# Changing a minibinder against L-rhamnose mutarotase

The target is L-rhamnose mutarotase from Eubacteriales.

Target sequence: MEKRVWTGKILPGKLEEYIRTHQQIWPEMTEALNTQGIHNYTIWNNNDTVIGYYECESLQYADKVKQESEICKRWAELMGGIMVLDAEPETNEIKSYQQIFGHK

Starting binder sequence: SNNYGSARVKELLAGIEENGKAEIAKALREDLEAAKKGKLSPEELKEEFKKEFKKLRKTTKSKKAFFLFRRAFNVLFYYI

Computed backbone of the complex, before any changes:
Amino acid sequence: MEKRVWTGKILPGKLEEYIRTHQQIWPEMTEALNTQGIHNYTIWNNNDTVIGYYECESLQYADKVKQESEICKRWAELMGGIMVLDAEPETNEIKSYQQIFGHK
Amino acid sequence: SNNYGSARVKELLAGIEENGKAEIAKALREDLEAAKKGKLSPEELKEEFKKEFKKLRKTTKSKKAFFLFRRAFNVLFYYI
């Protein structure tokens, strides 16, 4: 089992839209998450900060399926007007987070 | 299946141009056209974008141009 944490910022004035799009998630997007093998996906918000966490069998497989998914591309287009992922300032790679503790 | 022709990406690149980075915006547009024609793989396109990012870092004082670039990068190469 592999895990991912990501963080981002909601664009000014876009919080209500961000919440609505997730509470009314497209059925096709739910199917896309399942095809990626993603489970236990949660997204948390305070002010303009968002934090996501999910689990899957393989991050490499999930990312490949996502990159090939038409629904995920439509989702990325929508999200591009609502939020931005945090990135490393030197390379613009999406910030990655190390797990430093776990309790079953 | 890609977002190379998306209206969102076009807007963001125009914003980069409007913020004084017309040469970078032009290079990114050319890379997108090449990728649409199959002349660049998705991985090669991402590397070309990273090269333009390095140029942006060297030549800009504008936080707006960095933010616009990051949003475009997210739409094209996202991990959500």

All structures and binding effects described here were predicted by computation, not measured.

## Trial 1: R71M and Y79F

With R71M and Y79F, the binder was predicted to bind worse than the starting design, which remained the reference. In helix 4, M71 still lay against target L11 and V84 but could not make arginine's hydrogen bond to the G80 backbone. In the C-terminal loop, F79 left target I94 for a patch around A76 and M83. Either change could have been responsible.

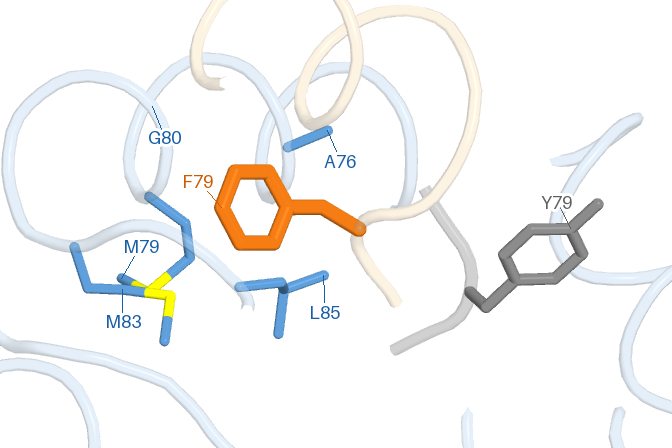
Y79F near target A76, M79, G80, M83 and L85, with the old binder laid onto the new pose (old side chain gray, new orange, target blue). These views use one predicted model apiece and draw its polar contacts as dashes; the text goes by what most predictions agree on, which may be fewer bonds.

## Trial 2: R8K and V75T

The calculation disfavored R8K with V75T. K8, in helix 1, lost the backbone hydrogen bond to target E77 and the contact with G81, while T75 in helix 4 only grazed the target, as valine had. Binder N3 also lost its bond to the target K73 backbone. Keeping the positive charge at position 8 did not preserve these bonds.

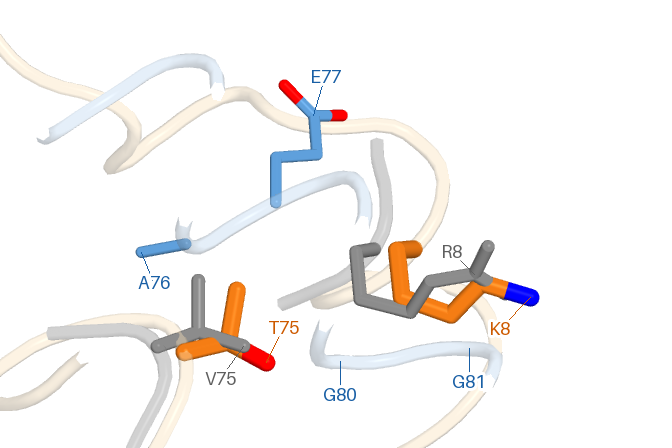
R8K and V75T beside target A76, E77, G80 and G81.

## Trial 3: N3A and S6Y

Predicted binding was weaker after N3A and S6Y. In the N-terminal loop, N3 had hydrogen-bonded to the target K73 backbone and S6 to E77. Alanine has no polar group and tyrosine is far bulkier than serine, but the variant could not be placed reliably, so its contacts are unknown.

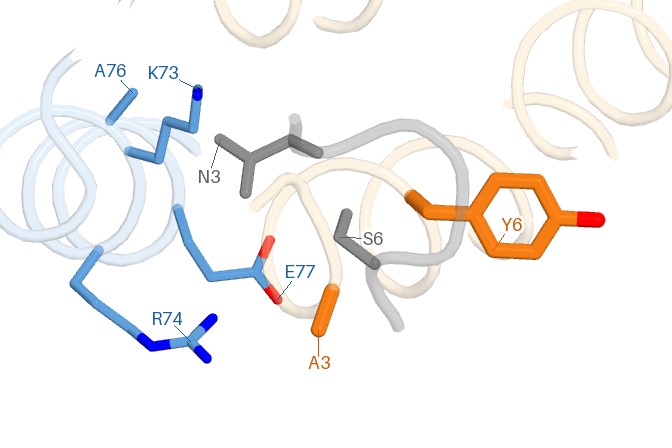
N3A and S6Y, laid onto the earlier design's pose, near target K73, R74, A76 and E77.

## Trial 4: R57E and R71K

R57E with R71K was strongly disfavored by the calculation. R57, in helix 3, had formed a salt bridge with target E90, which glutamate might instead repel. Lysine at 71 has less hydrogen-bonding capacity than arginine. With no trustworthy pose, both explanations remained tentative.

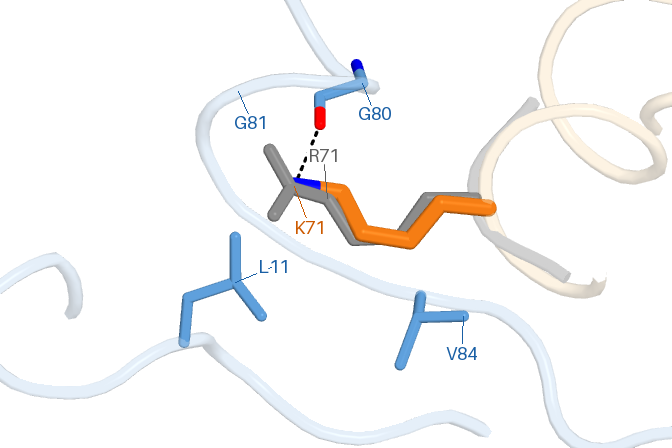
R71K near target L11, G80, G81 and V84.

## Trial 5: F73M and V75I

F73M and V75I left predicted binding about the same, and neither was kept. These helix 4 positions had been marginal to the interface. Now M73 reached target N92 and I75 reached G80, while binder S1 lost its hydrogen bond to target E70, so gains and losses may have cancelled.

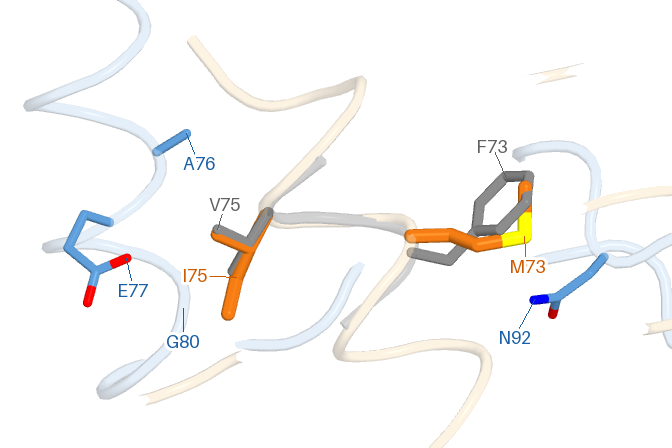
F73M and V75I with target A76, E77, G80 and N92.

## Trial 6: F53Y and R57M

The calculation was indifferent to F53Y with R57M. M57 still touched target E90 but gave up the salt bridge and a hydrogen bond to the P89 backbone. Y53, one helical turn away, bonded to that backbone instead, perhaps compensating. The salt bridge appeared dispensable in this combination.

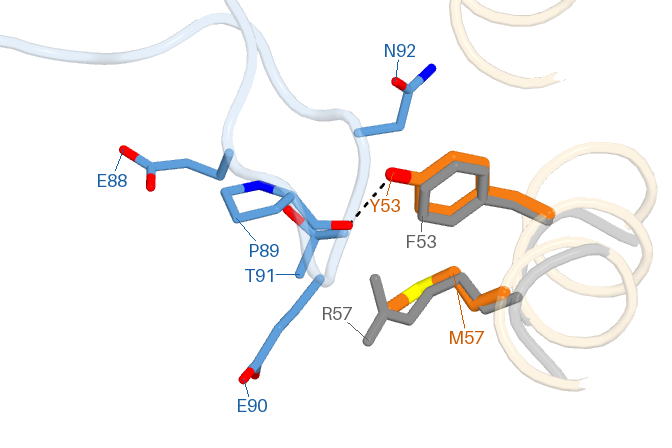
F53Y and R57M along target E88, P89, E90, T91 and N92.

## Trial 7: N3W and N74Y

The binder carrying N3W and N74Y was predicted to bind far worse. Both asparagines had hydrogen-bonded to the target backbone, N3 at K73 and N74, from helix 4, at L85. Large rings may not fit where these short amides did, although the pose was too uncertain to show this.

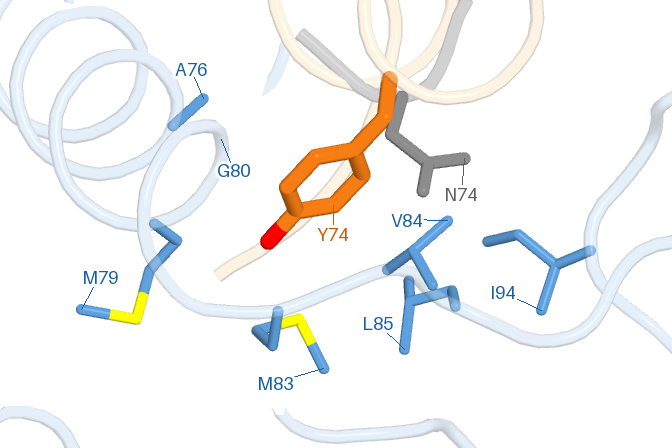
N74Y among target A76, M79, G80, M83, V84, L85 and I94.

## Trial 8: N2I and R8Q

Predicted binding hardly moved with N2I and R8Q. Position 2 stayed at the fringe, near target K73. Q8 hydrogen-bonded to target E77 and to the backbone at E77 and G81, while binder S1 and N3 traded bonds to K73 for others nearby. Set beside R8K, this suggested that hydrogen bonding mattered more than charge at position 8.

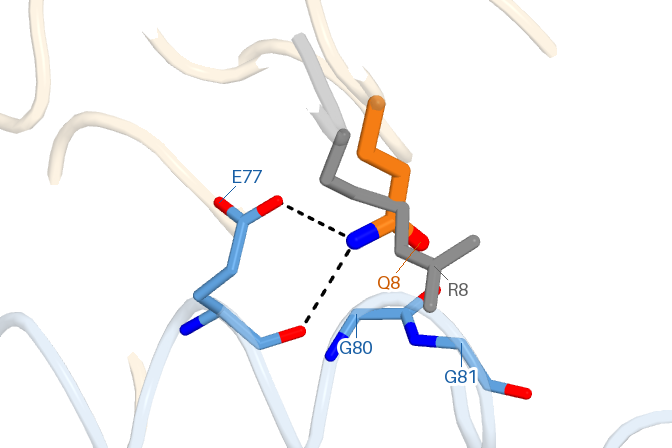
R8Q beside target E77, G80 and G81.

## Trial 9: S1H and V75M

S1H with V75M made no appreciable difference to predicted binding. H1 lost serine's hydrogen bonds to target E70 and K73, whereas the longer M75 settled against E77 and G80. Either the effects balanced or the binder's first residue contributed little.

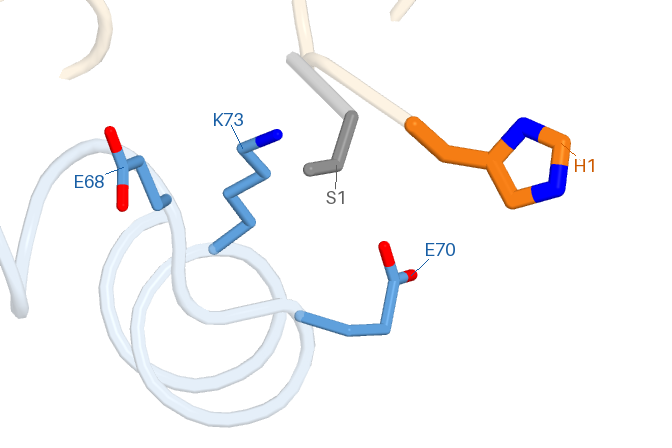
S1H near target E68, E70 and K73.

## Trial 10: K46T and F67R

After K46T and F67R, the modelled interface was about as good as the reference's. T46, in helix 3, lost the salt bridge to target E93. R67, in helix 4, only brushed target L11 and P12, where phenylalanine had rested on L11 and V84. New contacts from binder Y79 to target K66, Q67 and C72 may have offset these losses.

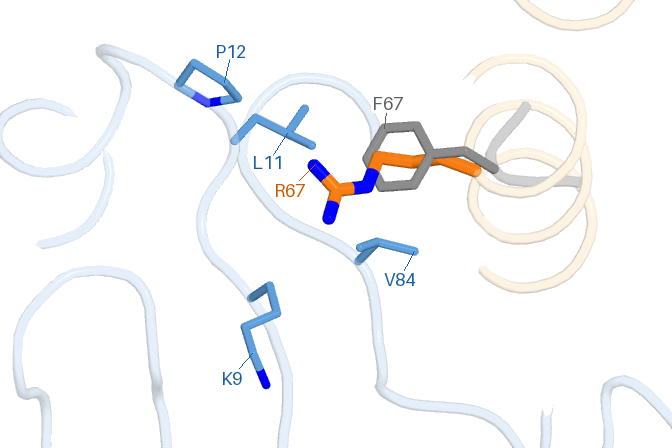
F67R near target K9, L11, P12 and V84.

## Trial 11: N19E and F53N

The calculation favored N19E with F53N, and this variant became the reference. Position 19, in helix 1, had no lasting target contact in either form. F53 had lain across the target loop from P89 to N92, whereas N53 hydrogen-bonded to N92 and to the backbone of P89 and E90. A small amide plausibly suited this polar loop, even though binder R57 lost its salt bridge. An indirect contribution from E19 could not be excluded.

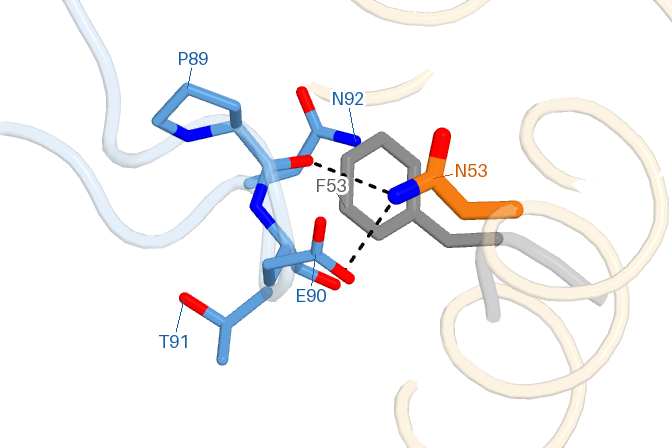
F53N against target P89, E90, T91 and N92.

## Trial 12: N74R and Y78F

The modelled interface deteriorated sharply with N74R and Y78F. R74 reached the target N92 backbone but lost asparagine's bond to the L85 backbone. In the C-terminal loop, Y78 had bonded to target K66 and E93 and touched I94, while F78, lacking the hydroxyl, merely skimmed Q67. Binder R8 also lost its bonds to target E77, so the disruption was widespread.

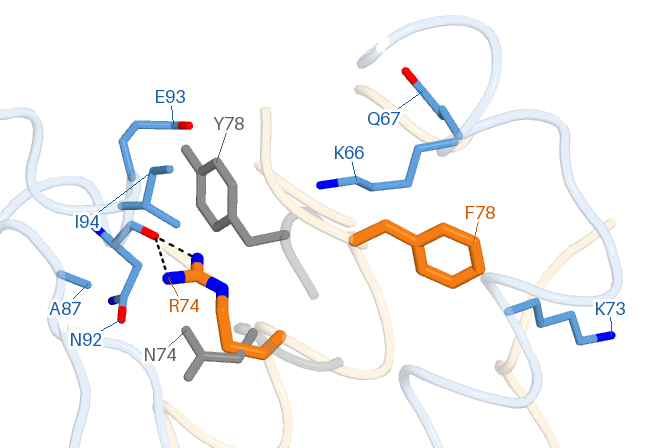
N74R and Y78F with target K66, Q67, K73, A87, N92, E93 and I94.

## Trial 13: F67L and F73M

Predicted binding was much stronger with F67L and F73M, and both were carried forward. F67 had no stable target contact in the reference, but L67 met target V84, a natural partner for an aliphatic side chain. M73 touched target N92, as F73 now did in the reference, and binder R70 joined it there. F73M had been part of a neutral pair in trial 5, which pointed toward L67, though the background differed. These modest shifts did not fully explain so large a gain.

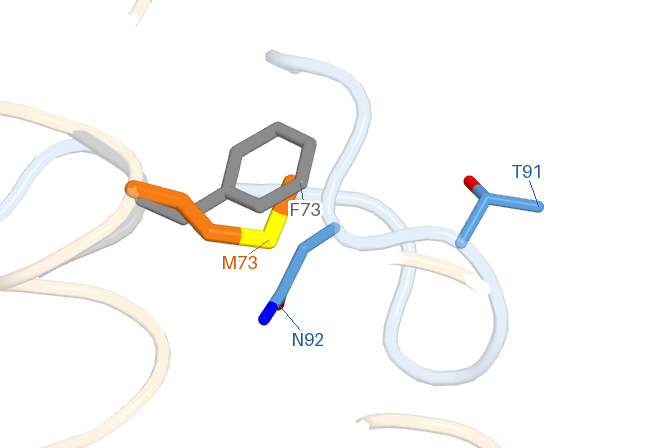
F73M beside target T91 and N92.

## Trial 14: A7P and V75Q

A7P and V75Q were neither favored nor disfavored by the calculation. P7, in helix 1, stayed as peripheral to target E77 as alanine had been. Q75 added a hydrogen bond to the target A76 backbone, but binder N3 lost its bond to target K73. The reference stood.

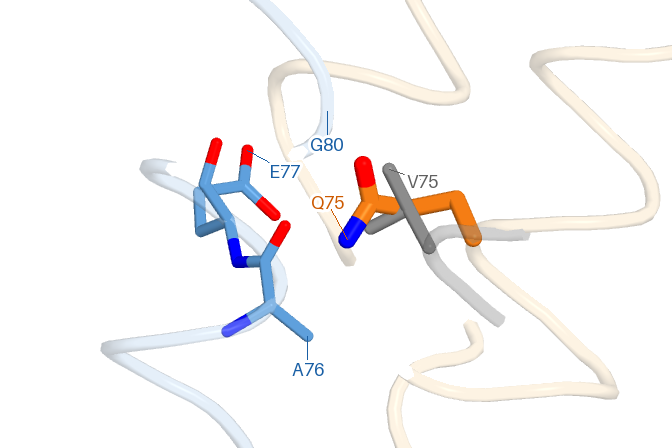
V75Q near target A76, E77 and G80.

## Trial 15: N53G and K54D

N53G with K54D made predicted binding far weaker. Glycine removed the amide that had bonded to target P89, E90 and N92, and may also have loosened helix 3. K54 had leaned on target E90, whereas D54 scarcely reached it and carried the same charge. Both changes could have undermined the hold on this loop.

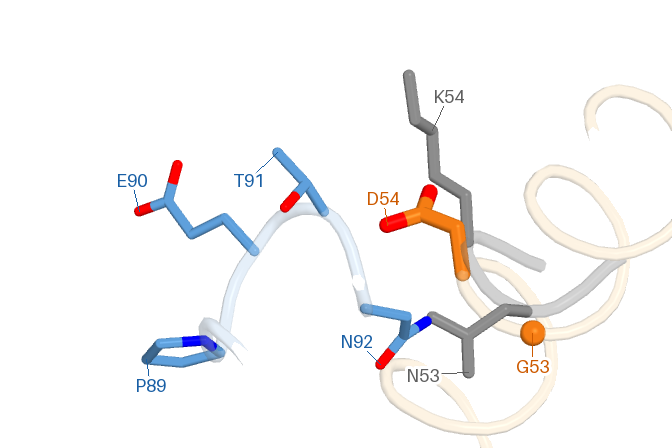
N53G and K54D facing target P89, E90, T91 and N92.

## Trial 16: N3D and R71Q

With N3D and R71Q, the modelled interface deteriorated greatly. D3 lost hold of target K73, consistent with a carboxylate being unable to donate a hydrogen bond to the backbone. Q71 kept the bond to the target G80 backbone and the V84 contact but fell short of L11. Together with R71M, this hinted that position 71 needed both reach and a donor group.

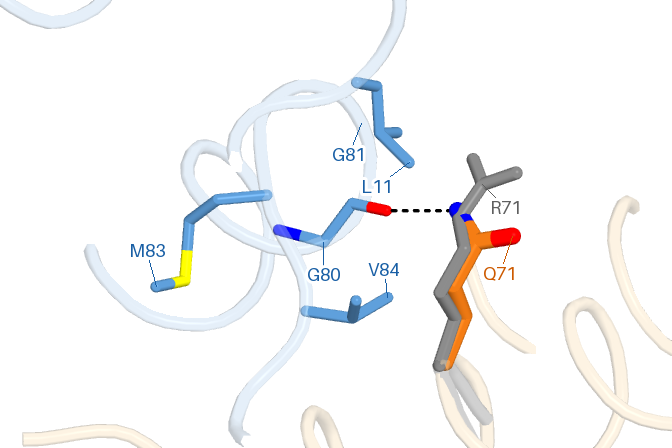
R71Q with target L11, G80, G81, M83 and V84.

## Trial 17: R57Y and Y79W

The variant with R57Y and Y79W was predicted to bind better and became the reference. Y57 exchanged a hydrogen bond to the target P89 backbone for ring contact with P89 and E90. Y79 had touched only target A76, whereas W79 spread across K66, Q67, C72, K73 and A76 and made a backbone hydrogen bond to K66. The broad indole's coverage of this helical surface was a plausible cause, but neither change was tested alone.

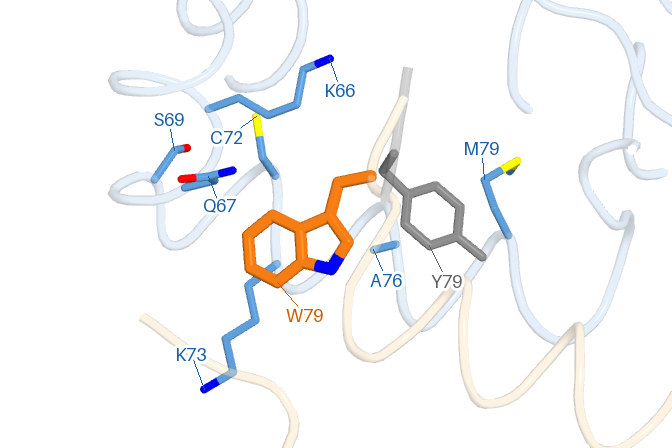
Y79W among target K66, Q67, S69, C72, K73, A76 and M79.

## Trial 18: F66Y and R71S

F66Y with R71S was disfavored by the calculation. Y66, in helix 4, gained a hydrogen bond to the target P89 backbone. The short S71 bonded to the target G81 backbone but abandoned L11, V84 and G80, and binder N74 lost its close fit against target L85. These losses probably outweighed the gain.

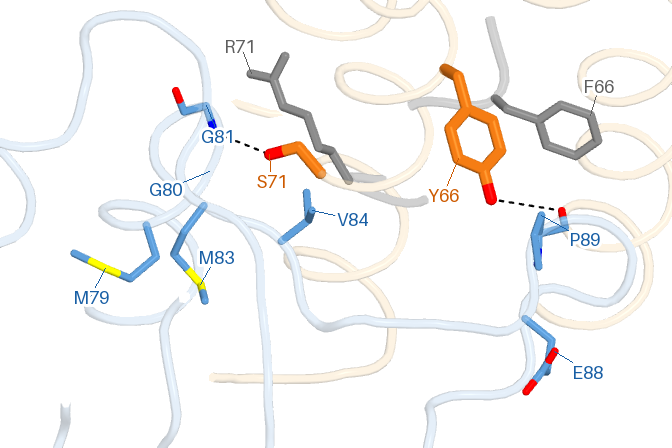
F66Y and R71S with target M79, G80, G81, M83, V84, E88 and P89.

## What the target wants from a binder

The best design came from trial 17. It carried N19E, F53N, R57Y, F67L, F73M and Y79W, had a confidently modelled interface, and was predicted to bind far better than the start.

Final binder sequence: SNNYGSARVKELLAGIEEEGKAEIAKALREDLEAAKKGKLSPEELKEEFKKENKKLYKTTKSKKAFLLFRRAMNVLFYWI

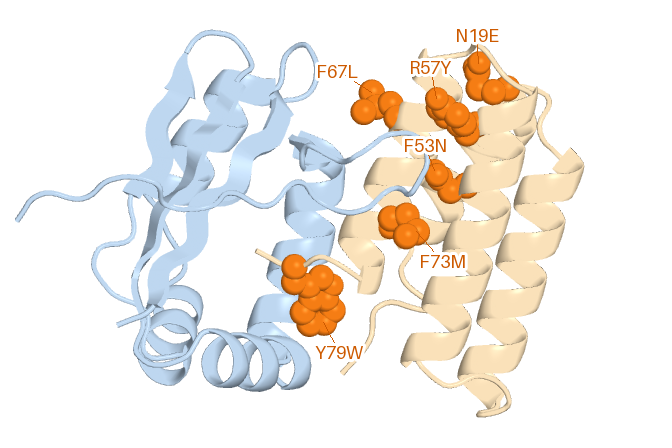
The final complex, with the target pale blue, the binder pale orange and side chains that differ from the start as orange spheres.

Because changes came in pairs, preferences at single positions are inferences. On binder helix 4, the predictions favor a long hydrogen-bond donor, R71, spanning target L11, V84 and G80, and a compact amide, N74, at the target L85 backbone. Every trial that replaced either was disfavored. They also favor flexible nonpolar side chains, with L67 on target V84 and M73 on target N92.

Along the target's P89 to N92 loop, the calculation prefers binder N53 for backbone hydrogen bonds and Y57 for surface contact. In the binder's tail, it favors a broad aromatic, W79, against target K66 to A76, and keeping the hydroxyl of Y78. At the other end, it favors binder N3 at target K73 and a versatile hydrogen-bonding residue, R8 or Q8, at target E77.

Binder positions 1, 2, 7, 46 and 75 appeared more tolerant. The predictions argue against acidic side chains facing target E90, glycine at binder position 53, bulky residues at 74, and giving up either asparagine 3 or arginine 71.